# Edits to a nanobody against a TonB C-terminal domain-containing protein

The target is a TonB C-terminal domain-containing protein: MKKFLILILICFAQNIFSQATTKDSSDKTSPKNTEDLPYMPIGVVVEEDNPVYNTAGIEVKPEFPGGVEAMNSFIKQNFKNPKEGLKGKIYATFIIEKDGSLSDIKILRDLGHETGAEAIRVLKSFPKWSPGKQNNKTVRVLYSIPMVIN

The starting nanobody, numbered sequentially along its chain: EVQLVESGGGLVKPGGSLRLSCAASGVSIELYQMAWFRQAPGKEREFVSAINVFDETLYARSVKGRFTISRDNAKNSLYLQMNSLRAEDTAVYYCAANQNGFFGTRPSDYDYWGQGTLVTVSS

This is the structural model for those sequences.
């Protein structure tokens, strides 16, 4: 299937043209031809010579020492709850680097009461993870977690 | 030891409804991406629906609008409400868990699996 279209009138004019020697190129639709696929993984590779991989589809997933349950226990032991009775999930993303350290820590949602800053402090205190691997090489991986606060 | 145990399957007429349950032990399901897959006779296991650690949901095109995935963290259980069932929904339905926070839609993306529950949609 086809093709391409057309951005703005002028941009269209330049590609339509195609003229005879043409062109070609190009074709496009629509909600993708992948509509039978599930809602996408974010699979975003921050290209260049040092890409960041999505955990979906890599051969060896990164892992906190002792797994997700150990990670949850570490969070419970180290998170200083700023308000008695405050409960919920803090949503965080970060890159697990090739050496197992974390970078690019972002708190997507917190519980207020400066819990985002406390979450960052706890994440920075994580032990090194086992890094991800693809094609027998250690890779950088974008990872996300809920930090469950009780 | 991680266990996922499905229940709620059975025989139902076209247009009917069923609610599947998946009771989990050995994991806290709120920390995992949870999913339902199904396998019809003679076919490969295919993705049905998932709910990630952010409570975002994803549905295969063939079930969107008819099926609803949900979970109850207090009961450590995952659910699939199936409405407007059709003959092509006949399959063994599997609960699965994946310990990353992004959607995986292939069976190889999931670390833990239940043994399945049979849903038959037939006159």
């Amino acid at each position: 299937m086809k093709k391409f279209l057309i951005l703005i009138l002028i941009c269209f004019a330049q590609n339509i043209f195609s003229q005879a020697t043409t062109k070609d190129s190009s074709d496009k639709t629509s909600p993708k031809n992948t509509e039978d696929l599930p809602y996408m993984p974010i699979g975003v590779v921050v290209e260049e010579d040092n890409p960041v991989y999505n955990t979906a589809g890599i051969e060896v997933k990164p892992e906190f020492p002792g797994g997700v349950e150990a990670m949850n226990s570490f969070i419970k032991q180290n998170f200083k709850n700023p308000k008695e009775g405050l409960k919920g999930k803090i949503y965080a993303t970060f890159i697990i680097e090739k050496d197992g350290s974390l970078s690019d820590i972002k708190i997507l949602r917190d519980l207020g009461h400066e819990t985002g800053a406390e979450a960052i402090r706890v994440l920075k205190s994580f032990p090194k993870w086992s890094p991800g691997k693809q094609n027998n090489k250690t890779v950088r991986v974008l990872y996300s977690i809920p930090m469950v606060i009780n | 030891e991680v266990q996922l145990v499905e229940s709620g399957g059975g025989l139902v007429k076209p247009g009917g409804s069923l609610r599947l349950s998946c009771a989990a032990s050995g994991v806290s399901i709120e920390l995992y991406q949870m999913a339902w897959f199904r396998q019809a006779p003679g076919k490969e296991r295919e993705f049905v629906s998932a709910i990630n650690v952010f409570d975002e949901t994803l549905y295969a095109r063939s079930v969107k609008g008819r099926f609803t995935i949900s979970r109850d963290n207090a009961k450590n259980s995952l659910y699939l409400q199936m409405n407007s069932l059709r003959a092509e929904d006949t399959a063994v339905y599997y609960c699965a868990a994946n310990q990353n926070g992004f959607f995986g839609t292939r069976p190889s993306d999931y670390d833990y699996w239940g043994q399945g529950t049979l849903v038959t949609v037939s006159s």

All structures and binding effects here are computed predictions, not experimental measurements.

## Design 1: V27F

V27F is predicted to weaken binding relative to the starting nanobody, our first template. V27 in CDR1 only grazes target E69. A phenyl ring may be too bulky here, but the variant has no reliable pose to confirm that.

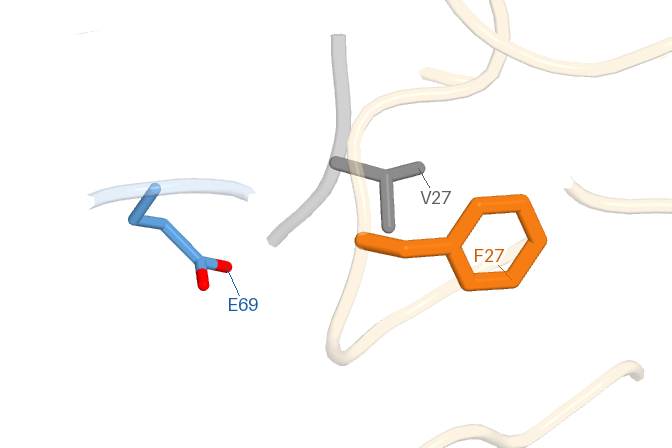
V27F near target E69, with the old side chain gray, the new one orange and target residues blue. The close-ups each come from a single predicted structure, whose polar contacts are dashed; a bond that most other predictions lack is treated as absent in the text.

## Design 2: E30H

With E30H, predicted binding is weaker. E30 in CDR1 lies against target K89 and V148. The histidine cannot be placed with confidence, but giving up a negative charge beside a lysine is a plausible cost.

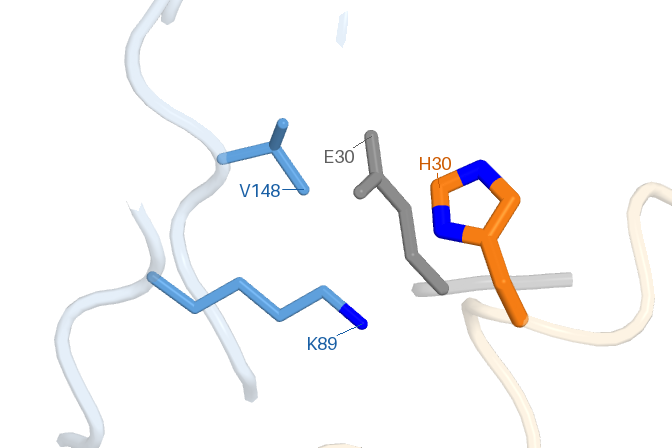
E30H with target K89 and V148.

## Design 3: F54Y

F54Y also weakens predicted binding. In the template, this CDR2 ring rests on target Y91 and S144. Tyrosine adds only a hydroxyl, which suggests a site particular about shape or polarity, though the variant's pose is uncertain.

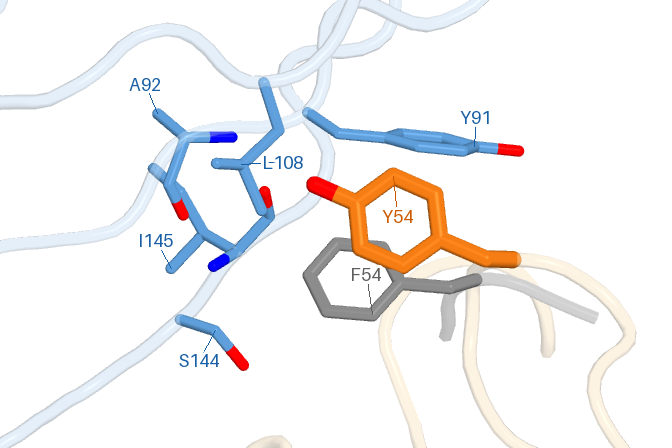
F54Y laid onto the template's pose, with target Y91, L108 and S144.

## Design 4: F54M

Predicted binding is weaker with F54M too. Methionine stays hydrophobic but offers target Y91 no flat aromatic face. No dependable pose emerges, so a preference for the plain phenyl ring remains an inference.

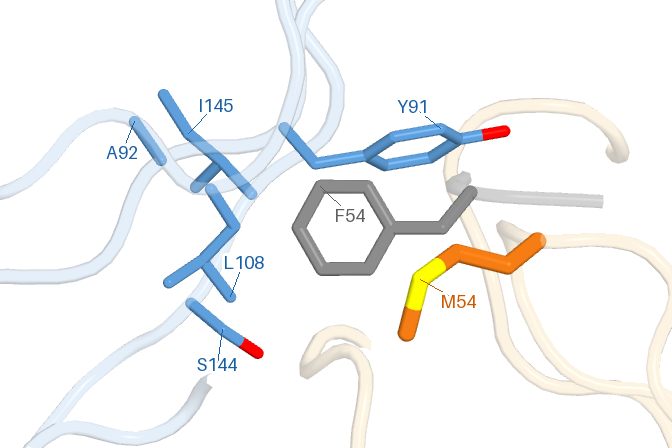
F54M among target Y91, L108, S144 and I145.

## Design 5: F54G, L58V and N100Q

Together, F54G, L58V and N100Q are predicted to weaken binding. Glycine removes the ring that meets target Y91, while L58 in CDR2 has no steady contact to lose. Glutamine lengthens a CDR3 side chain that hydrogen-bonds to target T55 and leans on Y143. The new pose is unreliable, and the effects cannot be separated.

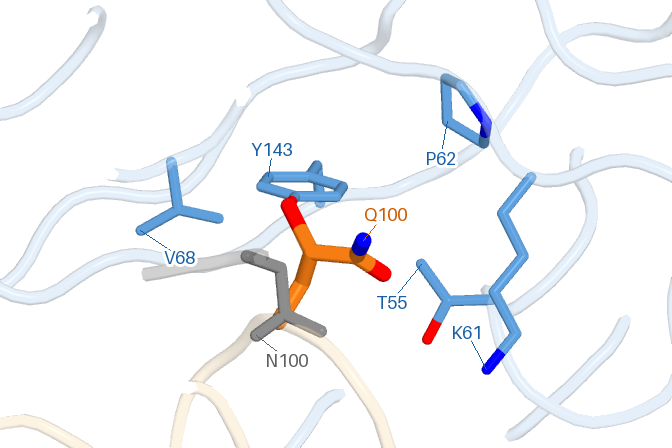
N100Q with target T55, K61 and Y143.

## Design 6: D55S

D55S gives weaker predicted binding, so the starting nanobody remains the template. D55 in CDR2 just brushes target K89. Opposite charges attract without close contact, and serine may forfeit that pull, although its own placement is unclear.

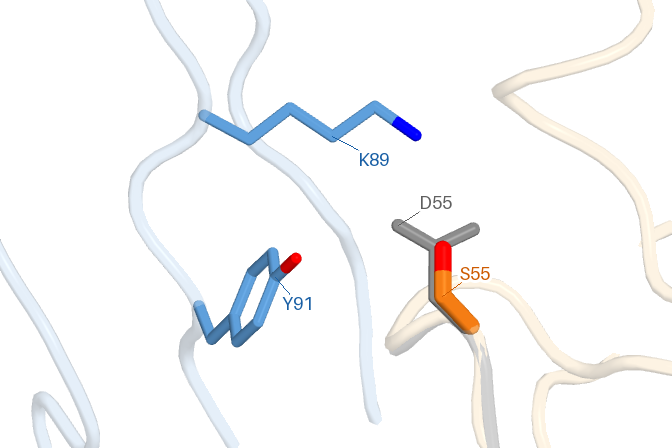
D55S laid onto the template's pose, near target K89 and Y91.

## Design 7: N100G

N100G is predicted to strengthen binding greatly, and this design becomes the template. The asparagine's contacts with target T55 and Y143 give way to a backbone-to-backbone hydrogen bond with S144, on a target strand. Small, flexible glycine probably lets CDR3 approach that strand more closely.

The pose shifts, and new packing appears elsewhere: binder V53 against target I145, F54 against target L108, and D109 against target A56. Removing a side chain can pay even when it makes reasonable contacts.

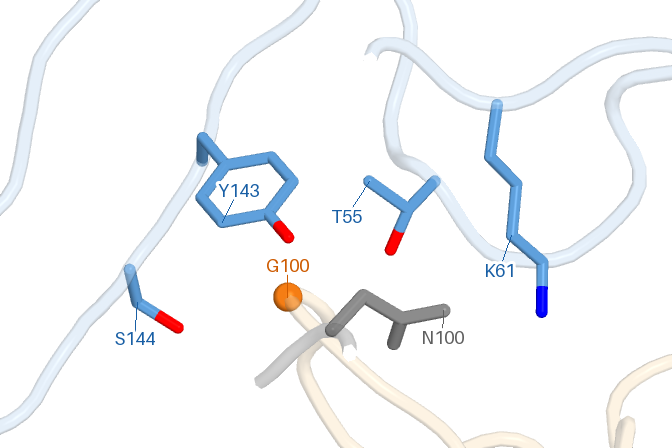
N100G with target T55, Y143 and S144.

## Design 8: S28T, D55E and F102L

With S28T, D55E and F102L, predicted binding is stronger, and all three carry forward. T28 in CDR1 keeps the backbone hydrogen bond to target E69 and also engages it through the side chain. E55 preserves the salt bridge to target K89 that D55 makes in the N100G template. In CDR3, F102 lies against target L142 and S144, whereas L102 meets target N54. The pose moves as well, and no single edit can take the credit.

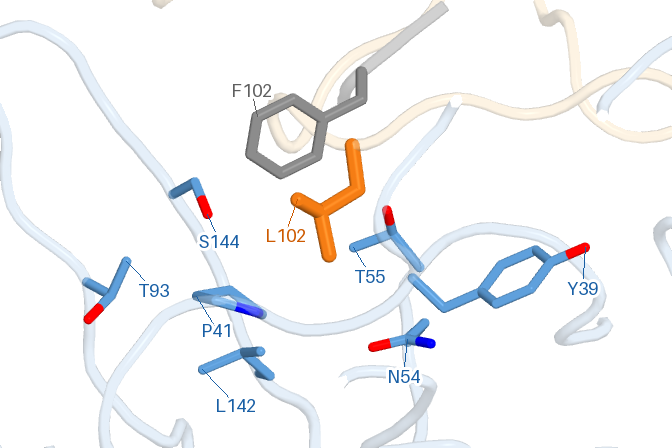
F102L with target N54, L142 and S144.

## Design 9: E55W, R106E and D109H

E55W, R106E and D109H make predicted binding much weaker. Tryptophan cannot keep the salt bridge to target K89. In CDR3, R106 only skims target K28 and G57, but D109 sits against target A56 and hydrogen-bonds to G57 and K61. Disturbing either acidic residue could be costly, though the edits are confounded and the new pose is unresolved.

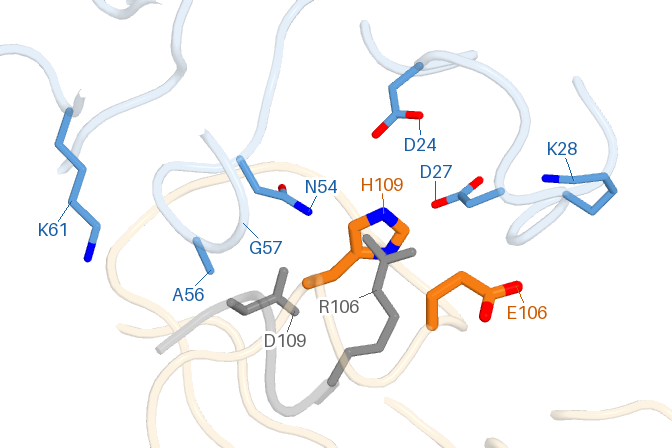
D109H and R106E with target K28, A56, G57 and K61.

## Design 10: F103I

F103I is predicted to weaken binding sharply. F103 in CDR3 has only a glancing contact with target A56, and in the shifted pose isoleucine has no lasting one. These contacts do not explain so large a loss; the ring may help shape the loop.

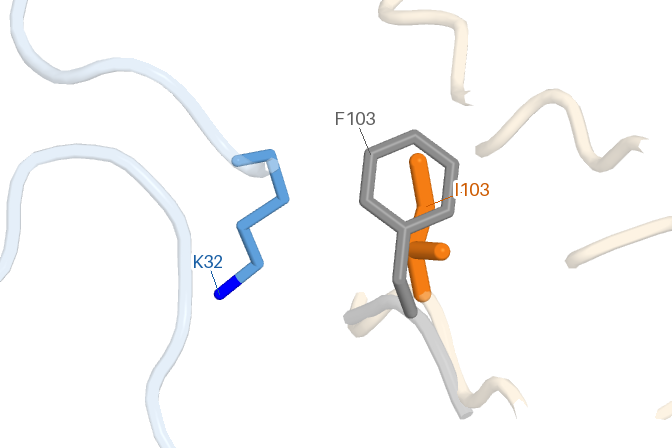
F103I near target K32, with the old binder laid onto the new pose.

## Design 11: L31Y, F103L and D109Y

Predicted binding is weaker with L31Y, F103L and D109Y, and design 8 stays the template. Y31 in CDR1 keeps leucine's packing against target V68 and N72, reaches M71 and P146, and hydrogen-bonds to N72. L103 has no steady partner. Y109 meets target I42 and A56 but lacks aspartate's hydrogen bonds.

As the pose shifts, binder N98 and Q99 gain hydrogen bonds to target T55. However, T28 loses its backbone bond to target E69, and E30 and Y32 lose their packing against target K89 and V68, respectively. The new contacts apparently do not repay what is given up.

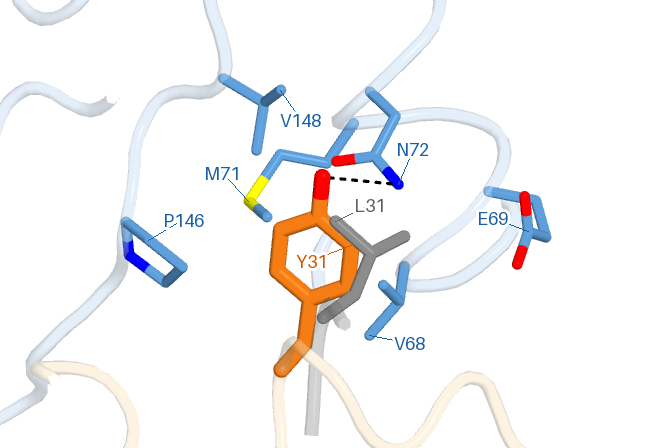
L31Y with target V68, M71, N72 and P146.

## Design 12: N98A

N98A strengthens predicted binding and joins the template. This CDR3 asparagine hydrogen-bonds to target K61, which alanine scarcely reaches. The pose adjusts, and binder L102 now settles against target S144. As at position 100, a smaller residue may let the loop seat better, outweighing the lost hydrogen bond.

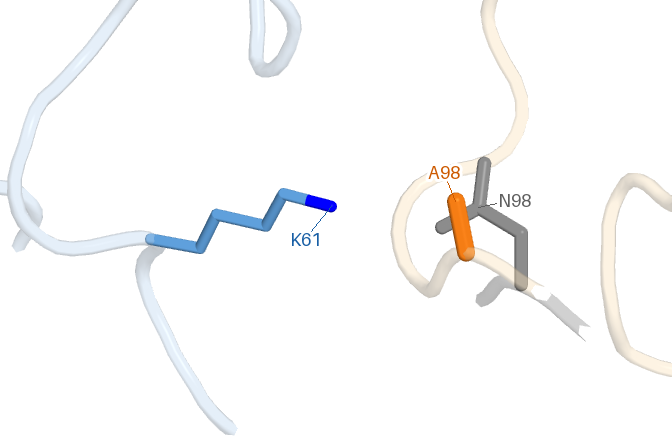
N98A beside target K61.

## Design 13: V53A

With V53A, predicted binding is far weaker. V53 in CDR2 covers target I145 and P146, while alanine reaches only P146. In the altered pose, binder F54 leaves target L108 for I145 and P146, E30 loses target V148, and L102 loses target S144. Valine seems to fill a hydrophobic spot that keeps the surrounding interface aligned.

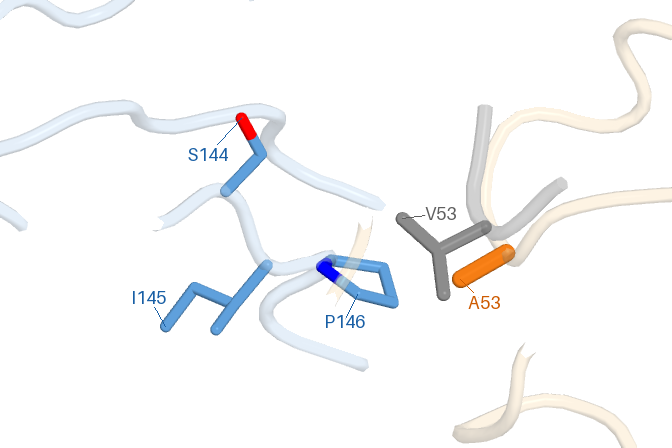
V53A with target S144, I145 and P146.

## Design 14: V27N

V27N is predicted to weaken binding greatly. Valine's marginal contact with target E69 cannot account for this, and the variant has no trustworthy pose. Since both an aromatic and a polar replacement do worse, a compact hydrophobic residue may support the shape of CDR1.

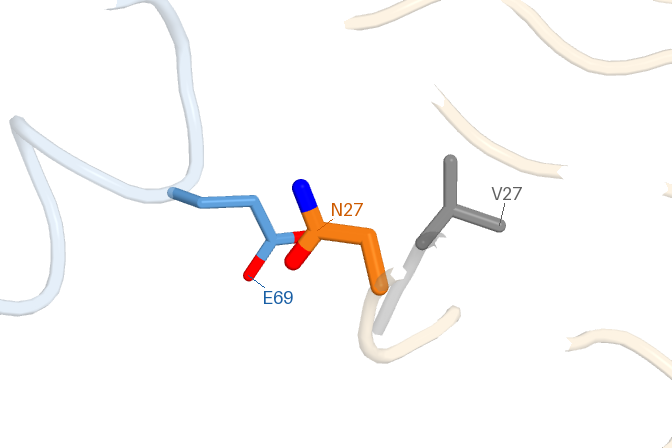
V27N laid onto the template's pose, near target E69.

## Design 15: V53Y

V53Y leaves predicted binding much weaker. Tyrosine retains the contacts with target I145 and P146 and adds hydrogen bonds to S144. The backbones of binder G101 and L102 also gain bonds, to target S144 and T55. Yet the pose shifts, pulling F54 off target L108 and L102 off target S144. V53A loses the same packing, which suggests that fit at position 53 matters more than extra hydrogen bonds.

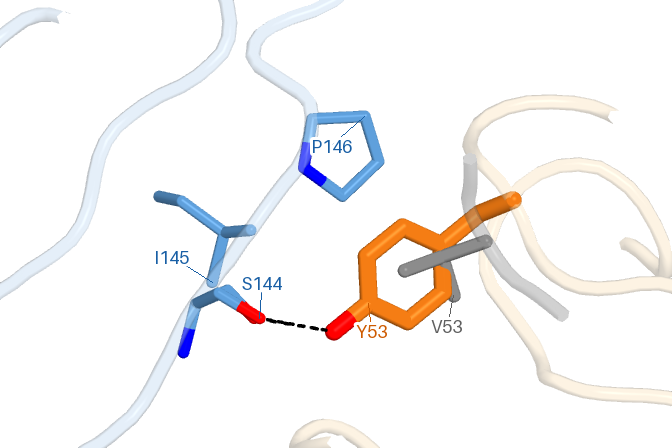
V53Y with target S144, I145 and P146.

## Design 16: V53I, F54I and E55D

Combining V53I, F54I and E55D gives far weaker predicted binding, so the template stands. The edits enlarge the residue facing target I145 and P146, remove the ring lying against target Y91, L108 and S144, and shorten the acid paired with target K89. The result agrees with the earlier sensitivity of binder F54, but the pose is uncertain and no edit is isolated.

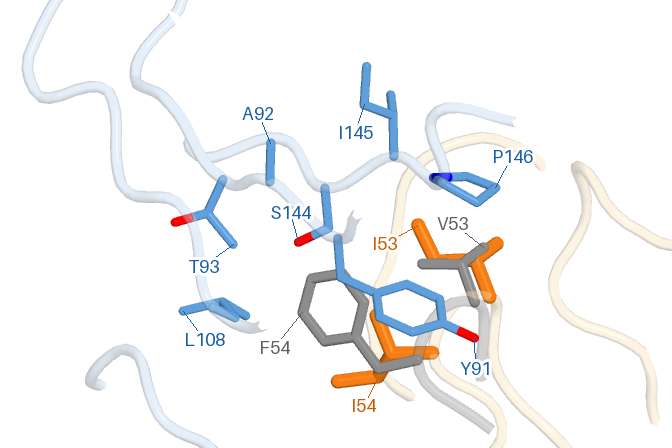
F54I and V53I with target Y91, L108, S144, I145 and P146.

## The final design

Design 12 is the best overall. It carries S28T, D55E, N98A, N100G and F102L, has a confidently modelled interface, and is predicted to bind far more strongly than the start.

Its sequence: EVQLVESGGGLVKPGGSLRLSCAASGVTIELYQMAWFRQAPGKEREFVSAINVFEETLYARSVKGRFTISRDNAKNSLYLQMNSLRAEDTAVYYCAAAQGGLFGTRPSDYDYWGQGTLVTVSS

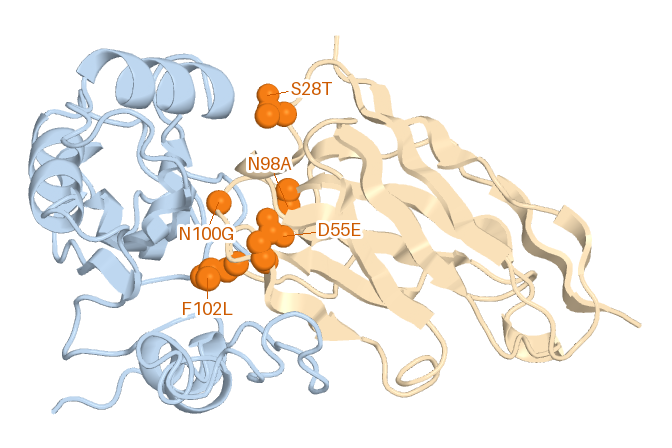
The final complex, with the target pale blue, the binder pale orange and side chains that differ from the start as orange spheres.

## What this target wants from a binder

The predictions favor a close fit along the target strand from Y143 to P146. In CDR2, that means valine at 53 and phenylalanine at 54, whose ring also meets target Y91 and L108. In CDR3, it means glycine at 100 for backbone bonding to target S144, with a small alanine at 98 and L102 resting on the same strand.

Around this core, the favored designs answer the target's lysines with acids: E30 and E55 pair with target K89, and D111 with target K61, while D109 hydrogen-bonds to the target loop at G57 and K61. CDR1 presents T28 to target E69, and L31 and Y32 to target V68.

The predictions argue against removing the acids at 30 and 55, resizing V53, or replacing F54. They also favor keeping V27 and F103, which matter more than their contacts suggest. Larger side chains that add hydrogen bonds while displacing established packing are best avoided.